User: The target is H/ACA ribonucleoprotein complex subunit 2 from Hymenolepididae.

Target sequence: MSDDEVEVPSDDYITVLKGMKYSERMSLAGPIAKPLADKSLKKKIAKLIKKARTQKLVACGIKDCIKQVYKKKNEGIVVMAGDVSPIDTITHLHGICYTNGIPYCYVATRFDLGDSFASNINASCVCIRPHESYRDQYDEVVQKIKELEC

Starting minibinder: DFARFFQFIARNLAEYSLEEQIRFFERQVDFFEREIRRNGDDEEYLIFRRGFQAILNVVRARAAQ

A model of the two together, with the target as the first chain:
């Protein structure tokens, strides 16, 4: 599905999410939002996204993430929001990552993902490319994702 | 492995009503049909379309009972 088919969350919904602990927001993730990052991994992902954005190495949104995955199938980390509605809009990206062996996980909500951008972009997913300036942090996230699958 | 992915999706949606499952799988088939028309016959997209269509056929058959 394209990004323009994803329902945009209301300001009231975002206000409610801000008042929740991450552990509470995890309960809002849908049934296919697996593996789901815990608080520790979510924080590591947020830091990684900030660094990758500085290098302009973050694809945002379903269409751009799919393009990036197929552009270089041996590179990238995909992070999806677990509260995307309707959930079927993100399922194909999930499947593409799974079948191509791309490291991927979910964070609880679009608020958790959007907060990482330090901007008001309504992104349901990102694809993070590696760079030498943050390679250790990138590799750590890949390893943590693999541990979630075990 | 595509089969394990399809099993994962089917298993995690099993608690939805049959009507909701049909709607979900129809949307998946429709997405991949559109992408194939837009971008040409991609081998992986054809596999995704076929797999989601197979699940859709099973769920429709159950709903008709």
């Amino acid at each position: 599905m394209s990004d323009d088919e994803v329902e945009v969350p209301s300001d009231d919904y975002i206000t409610v999410l801000k008042g929740m602990k991450y552990s509470e927001r995890m309960s809002l993730a849908g049934p296919i939002a697996k593996p789901l990052a815990d608080k520790s991994l979510k924080k590591k992902i947020a830091k990684l996204i900030k660094k990758a954005r500085t290098q302009k190495l973050v694809a945002c949104g379903i269409k751009d993430c799919i393009k990036q995955v197929y552009k270089k199938k041996n590179e990238g980390i995909v992070v999806m929001a677990g509260d995307v509605s309707p959930i079927d809009t993100i399922t194909h990206l999930h499947g593409i990552c799974y079948t191509n062996g791309i490291p991927y996980c979910y964070v609880a909500t679009r608020f958790d993902l959007g907060d990482s951008f330090a901007s008001n972009i309504n992104a349901s997913c990102v694809c993070i490319r590696p760079h030498e300036s943050y390679r250790d942090q990138y590799d750590e996230v890949v390893q943590k994702i693999k541990e979630l699958e075990c | 492995d595509f089969a394990r992915f399809f099993q994962f999706i089917a298993r995690n949606l099993a608690e939805y009503s049959l009507e909701e499952q049909i709607r979900f799988f129809e949307r998946q088939v429709d997405f991949f049909e559109r992408e194939i028309r837009r971008n040409g016959d991609d081998e992986e997209y054809l596999i995704f379309r076929r797999g989601f269509q197979a699940i859709l056929n099973v769920v429709r058959a159950r709903a008709a009972q």

Reply: Every structure and outcome here is a prediction, with no binding measurement behind it.

User: The binder's Q28, in helix 2, hydrogen-bonds to the backbone of target D88 and rests against T91. What does Q to L at position 28 do?

Reply: The mutant ranks lower than the starting design, which remains the incumbent. Its placement on the target is uncertain. Leucine cannot make the backbone hydrogen bond, which probably helps position this helix.

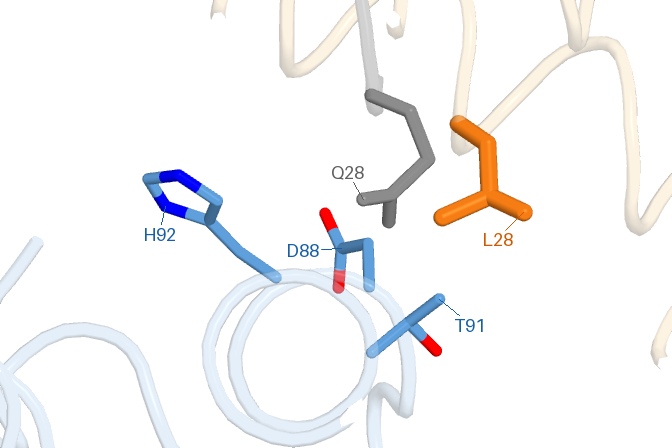
Q to L at position 28 near D88, T91 and H92, with the old side chain gray, the new one orange and target residues blue. Only one of the repeated predictions is pictured each time, with dashes for its possible hydrogen bonds; some don't hold up in repeat predictions, and the text doesn't count them.

User: In helix 3, binder E44 hydrogen-bonds to target Y70 and N100 and forms a salt bridge with K73. What about E to A at position 44?

Reply: Predicted affinity is lower. Alanine only grazes Y70, and losing the polar contacts is the likely cost.

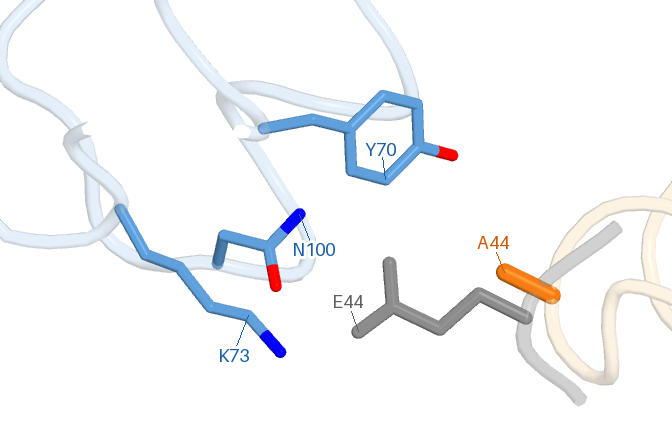
E to A at position 44, with target Y70, K73 and N100.

User: And E to S at position 44, facing those same partners?

Reply: This one ranks about level with the incumbent, which stays. Serine keeps a hydrogen bond to Y70. Taken with alanine, that suggests this bond matters more than the links to K73 and N100.

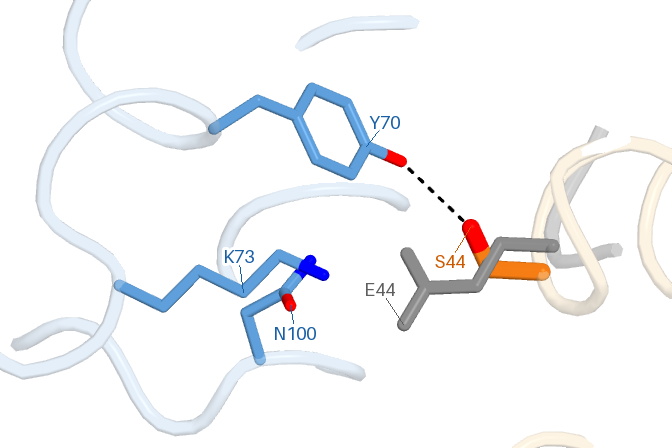
E to S at position 44, with target Y70, K73 and N100.

User: Binder F48, also in helix 3, lies against target G95, I96 and T99. How does F to E at position 48 fare?

Reply: It ranks far lower, and no reliable binding arrangement emerges. A carboxylate is probably a poor substitute for a ring covering this largely nonpolar stretch of helix.

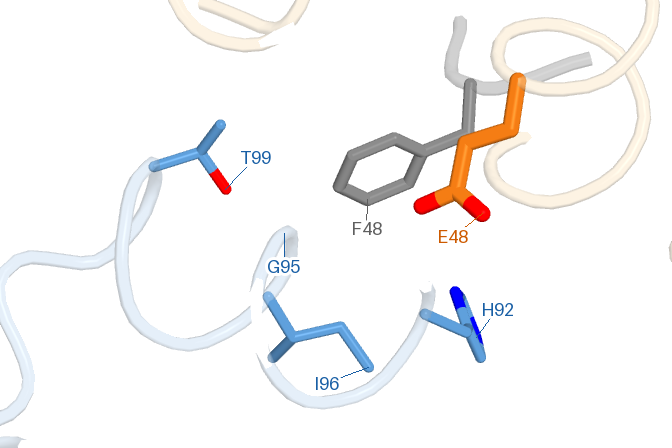
F to E at position 48, with target H92, G95, I96 and T99.

User: F2, in the binder's N-terminal loop, touches target T99. What follows from F to Q at position 2?

Reply: The mutant has lower predicted affinity. Glutamine still reaches T99, so the contacts alone don't explain the drop, though an amide may cover that surface less well than a hydrophobic ring.

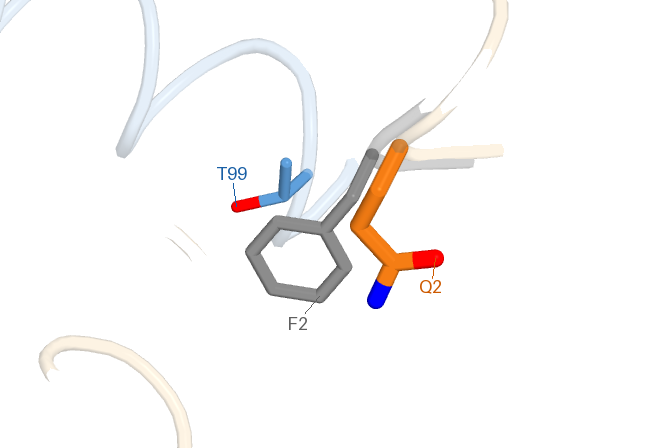
F to Q at position 2, beside target T99.

User: Back at the ring over target G95, I96 and T99, what about F to R at position 48?

Reply: Predicted affinity is far lower, and the complex is not modelled with confidence. Both charges fare badly here, which points to a need for nonpolar bulk.

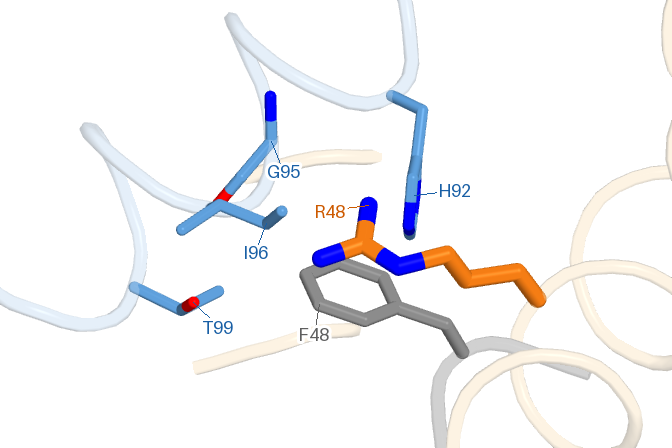
F to R at position 48, with target H92, G95, I96 and T99.

User: In helix 1, binder F5 sits against target H94, G95 and Y98. What happens with F to S at position 5?

Reply: It ranks far below the incumbent, with no dependable docked structure. Glycine leaves room for a ring to lie close to the target helix, and a small polar serine probably cannot fill that space.

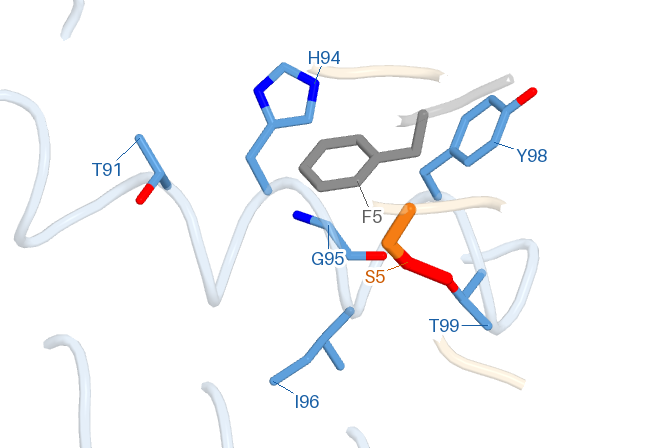
F to S at position 5, with target H94, G95, Y98 and their neighbours.

User: And F to A at position 5, on the same patch?

Reply: Again predicted affinity is far lower, and the binder's position is uncertain. Alanine has no hydroxyl to blame, so the missing ring is the likelier cause in both mutants.

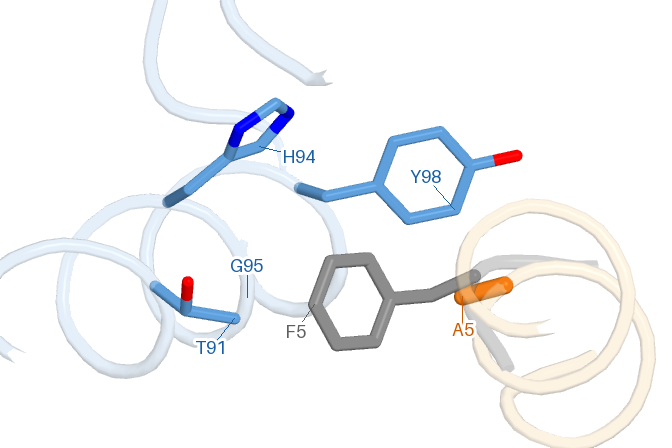
F to A at position 5, laid onto the earlier design's pose, with target T91, H94, G95 and Y98.

User: Binder F52, in helix 3, only brushes target T91. What does F to A at position 52 do?

Reply: The mutant ranks far lower and cannot be placed reliably. So light a contact doesn't explain that. The ring may support the binder's own core or brace neighbouring interface residues.

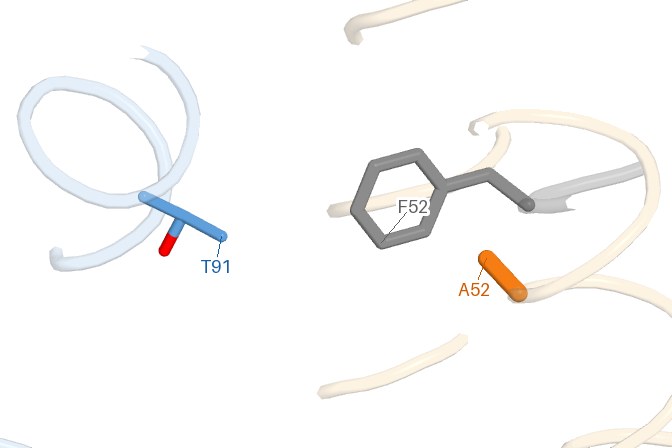
F to A at position 52, beside target T91.

User: Binder F24, in helix 2, meets target I87, D88 and T91. How about F to Y at position 24?

Reply: Predicted affinity is essentially unchanged, so the incumbent stays. Tyrosine keeps those contacts and adds a hydrogen bond to T91, while binder F52 settles against T91 too. The new bond may only repay the cost of taking the hydroxyl out of water.

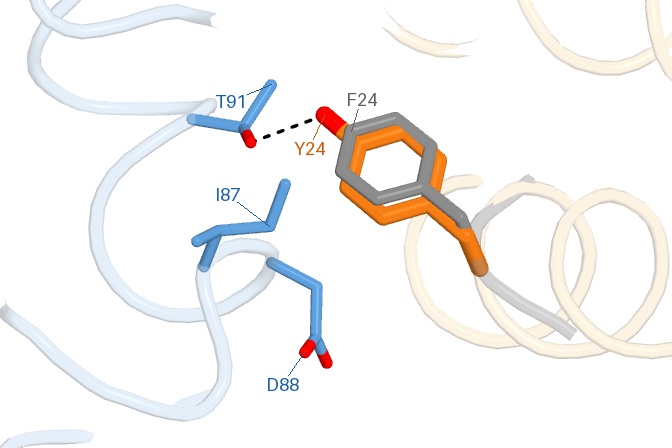
F to Y at position 24, with target I87, D88 and T91.

User: Further along helix 2, F32 leans on target H92. What comes of F to S at position 32?

Reply: The two rank about equally, and the mutation is not kept. Serine hydrogen-bonds to H92, and binder Q28 and F52 now contact that histidine, plausibly making up for the ring.

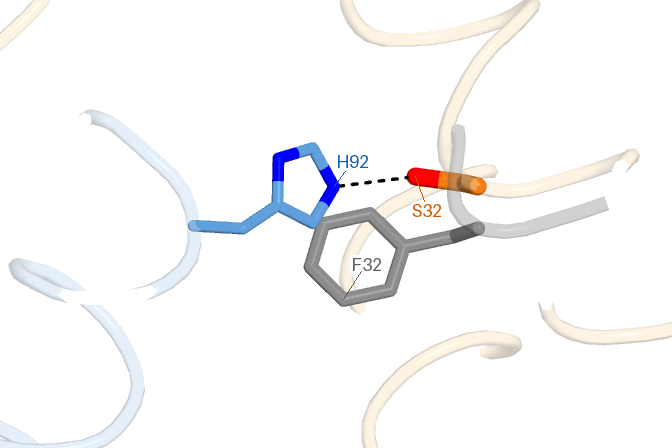
F to S at position 32, beside target H92.

User: Y16, in a binder loop, rests on target P31. What about Y to L at position 16?

Reply: The ranking hardly moves, leaving the incumbent in place. Leucine has no consistent contact with the target, but binder L13 gains one with target I32, which may compensate.

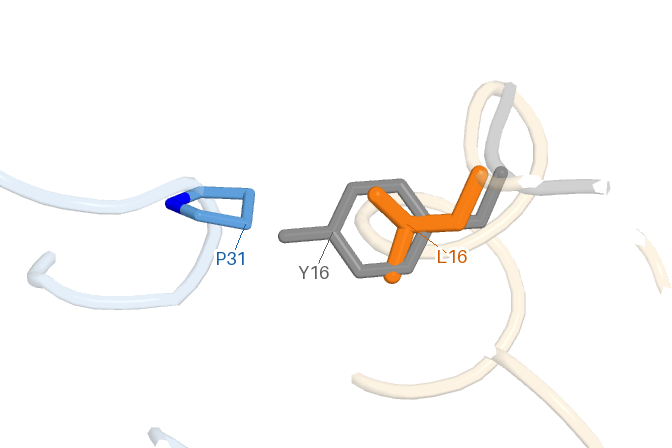
Y to L at position 16, beside target P31.

User: Returning to the ring that touches target T99, how does F to K at position 2 compare?

Reply: It ranks lower, without a trustworthy bound arrangement. Together with glutamine, lysine suggests that this position prefers a hydrophobic side chain.

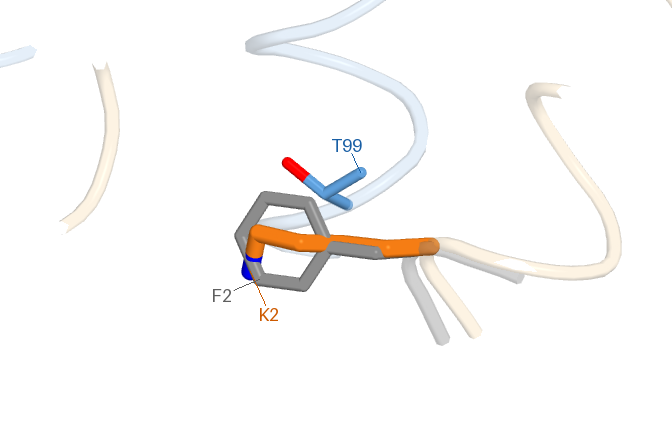
F to K at position 2, beside target T99.

User: Binder F24 still contacts target I87, D88 and T91. What does F to W at position 24 do?

Reply: Predicted affinity is far higher, and this mutant becomes the incumbent. Tryptophan keeps I87 and T91, leaves D88 and reaches target I32. The larger ring seems to bridge two hydrophobic parts of the target, which neither phenylalanine nor tyrosine does.

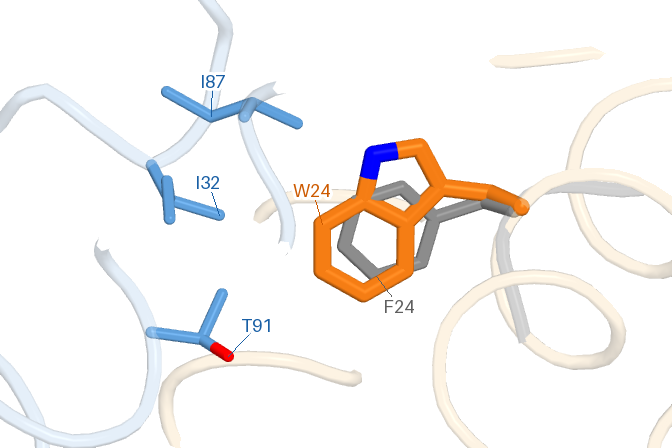
F to W at position 24, with the old binder laid onto the new pose and target I32, I87 and T91 shown.

User: In this incumbent, F8 in helix 1 lies against target H94 and Y98. What about F to W at position 8?

Reply: It ranks higher and takes over as incumbent, carrying both W8 and W24. The indole keeps H94 and Y98 and extends to target I32 and K34, although binder N12 loses its packing against K34. Broader coverage of the target's loop and helix probably outweighs that loss.

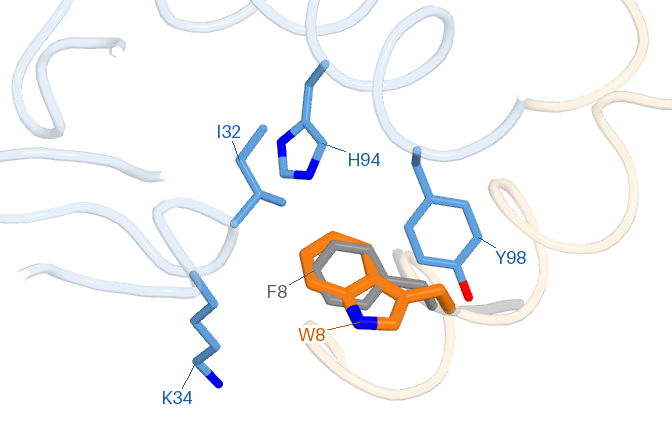
F to W at position 8, with target I32, K34, H94 and Y98.

User: Binder E35, in helix 2, sits near the like charge of target E5. What happens with E to R at position 35?

Reply: Predicted affinity stays about the same, as does the incumbent. Arginine removes the like-charge pairing but only skims E5. The target's N-terminal region may be too mobile or exposed for the charge to matter much.

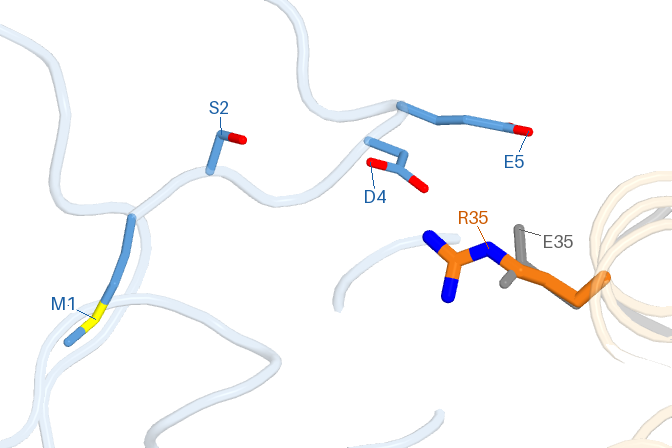
E to R at position 35, with target M1, S2, D4 and E5.

User: R38, in the same helix, forms a salt bridge with target E5. And R to K at position 38?

Reply: The mutant ranks roughly alongside the incumbent and is not adopted. Lysine makes only glancing contact with target M1 and E5, so the bridge apparently contributes little.

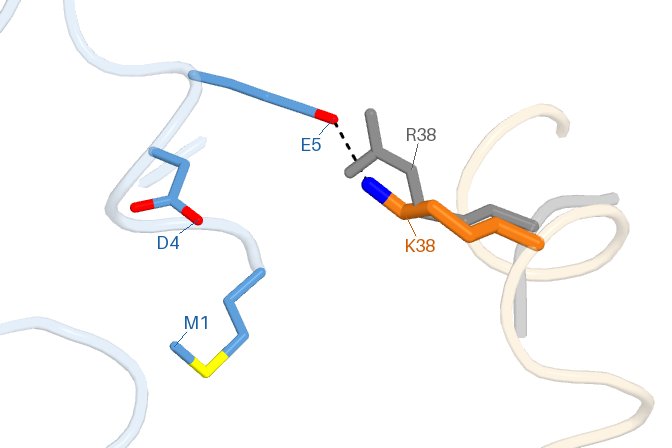
R to K at position 38, with target M1, D4 and E5.

User: Binder R4, in helix 1, just grazes target Y98. How does R to Q at position 4 fare?

Reply: There is no real change in rank, and R4 stays. Glutamine touches Y98 just as lightly, as would be expected at the edge of an interface.

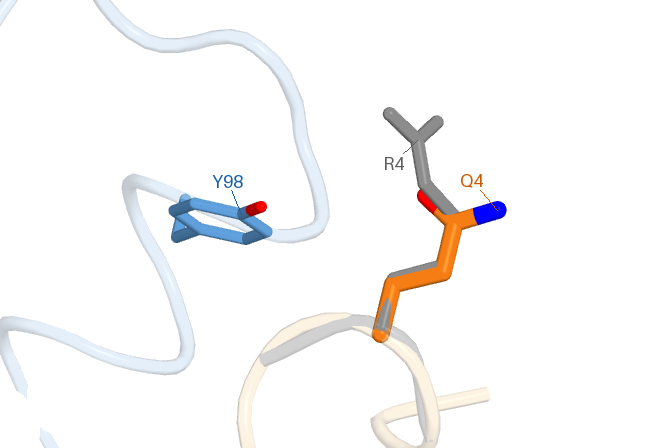
R to Q at position 4, beside target Y98.

User: Binder F31, in helix 2, now contacts target S2, E5, D88 and T89. What does F to A at position 31 do?

Reply: Predicted affinity is higher, making this the new incumbent. Alanine sits against target I87, and the surrounding contacts shift. Binder W24 trades I87 for target P31, R27 gains target P86, and F32 gains target T89. Meanwhile binder Q28 loses its packing on D88, and R34 loses its salt bridge with E5. The ring had polar and acidic neighbours, and removing it may let helix 2 settle better.

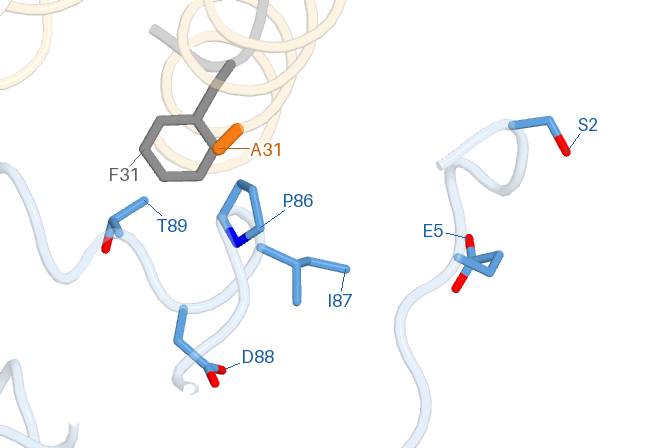
F to A at position 31, with target S2, E5, P86, I87, D88 and T89.

User: Which design is best overall?

Reply: This incumbent, which combines F to W at position 24, F to W at position 8 and F to A at position 31. It ranks far higher than the start, and its interface is predicted with confidence.

Final sequence: DFARFFQWIARNLAEYSLEEQIRWFERQVDAFEREIRRNGDDEEYLIFRRGFQAILNVVRARAAQ

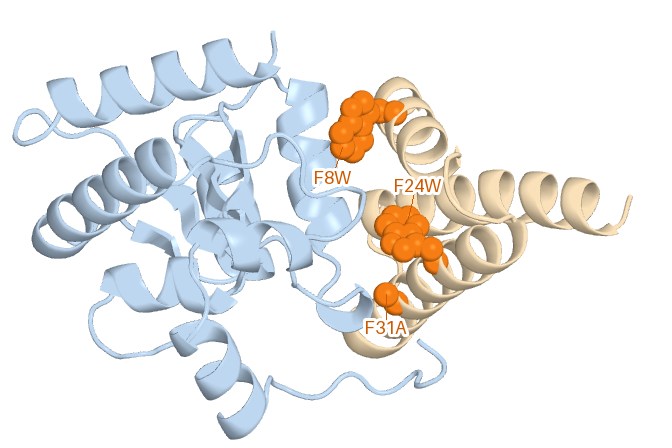
The final complex, with the target pale blue, the binder pale orange and the side chains that differ from the start as orange spheres.

User: So what does this target want from a binder?

Reply: The predictions favor aromatic coverage of the target's surface from I87 to T99 and of its nearby P31 to K34 loop. In the final model, binder W24 spans P31, I32 and T91, and W8 spans I32, K34, H94 and Y98. F5 covers H94, G95 and Y98, while F2 covers G95, I96 and T99. F48 now lies on T91 and H92, and F52 on T91.

They also favor a small side chain at binder position 31 and hydrogen-bonding ones at 28 and 44, where Q28 now bonds to target T91 and E44 to Y70 and H92. The substitutions tried at 4, 16, 32, 35 and 38 make little difference, and charge pairing with target E5 appears to offer little.

What the predictions disfavor is shrinking F5 or F52, putting a charge at 48, making position 2 polar, or removing the hydrogen-bonding group at 28 or 44.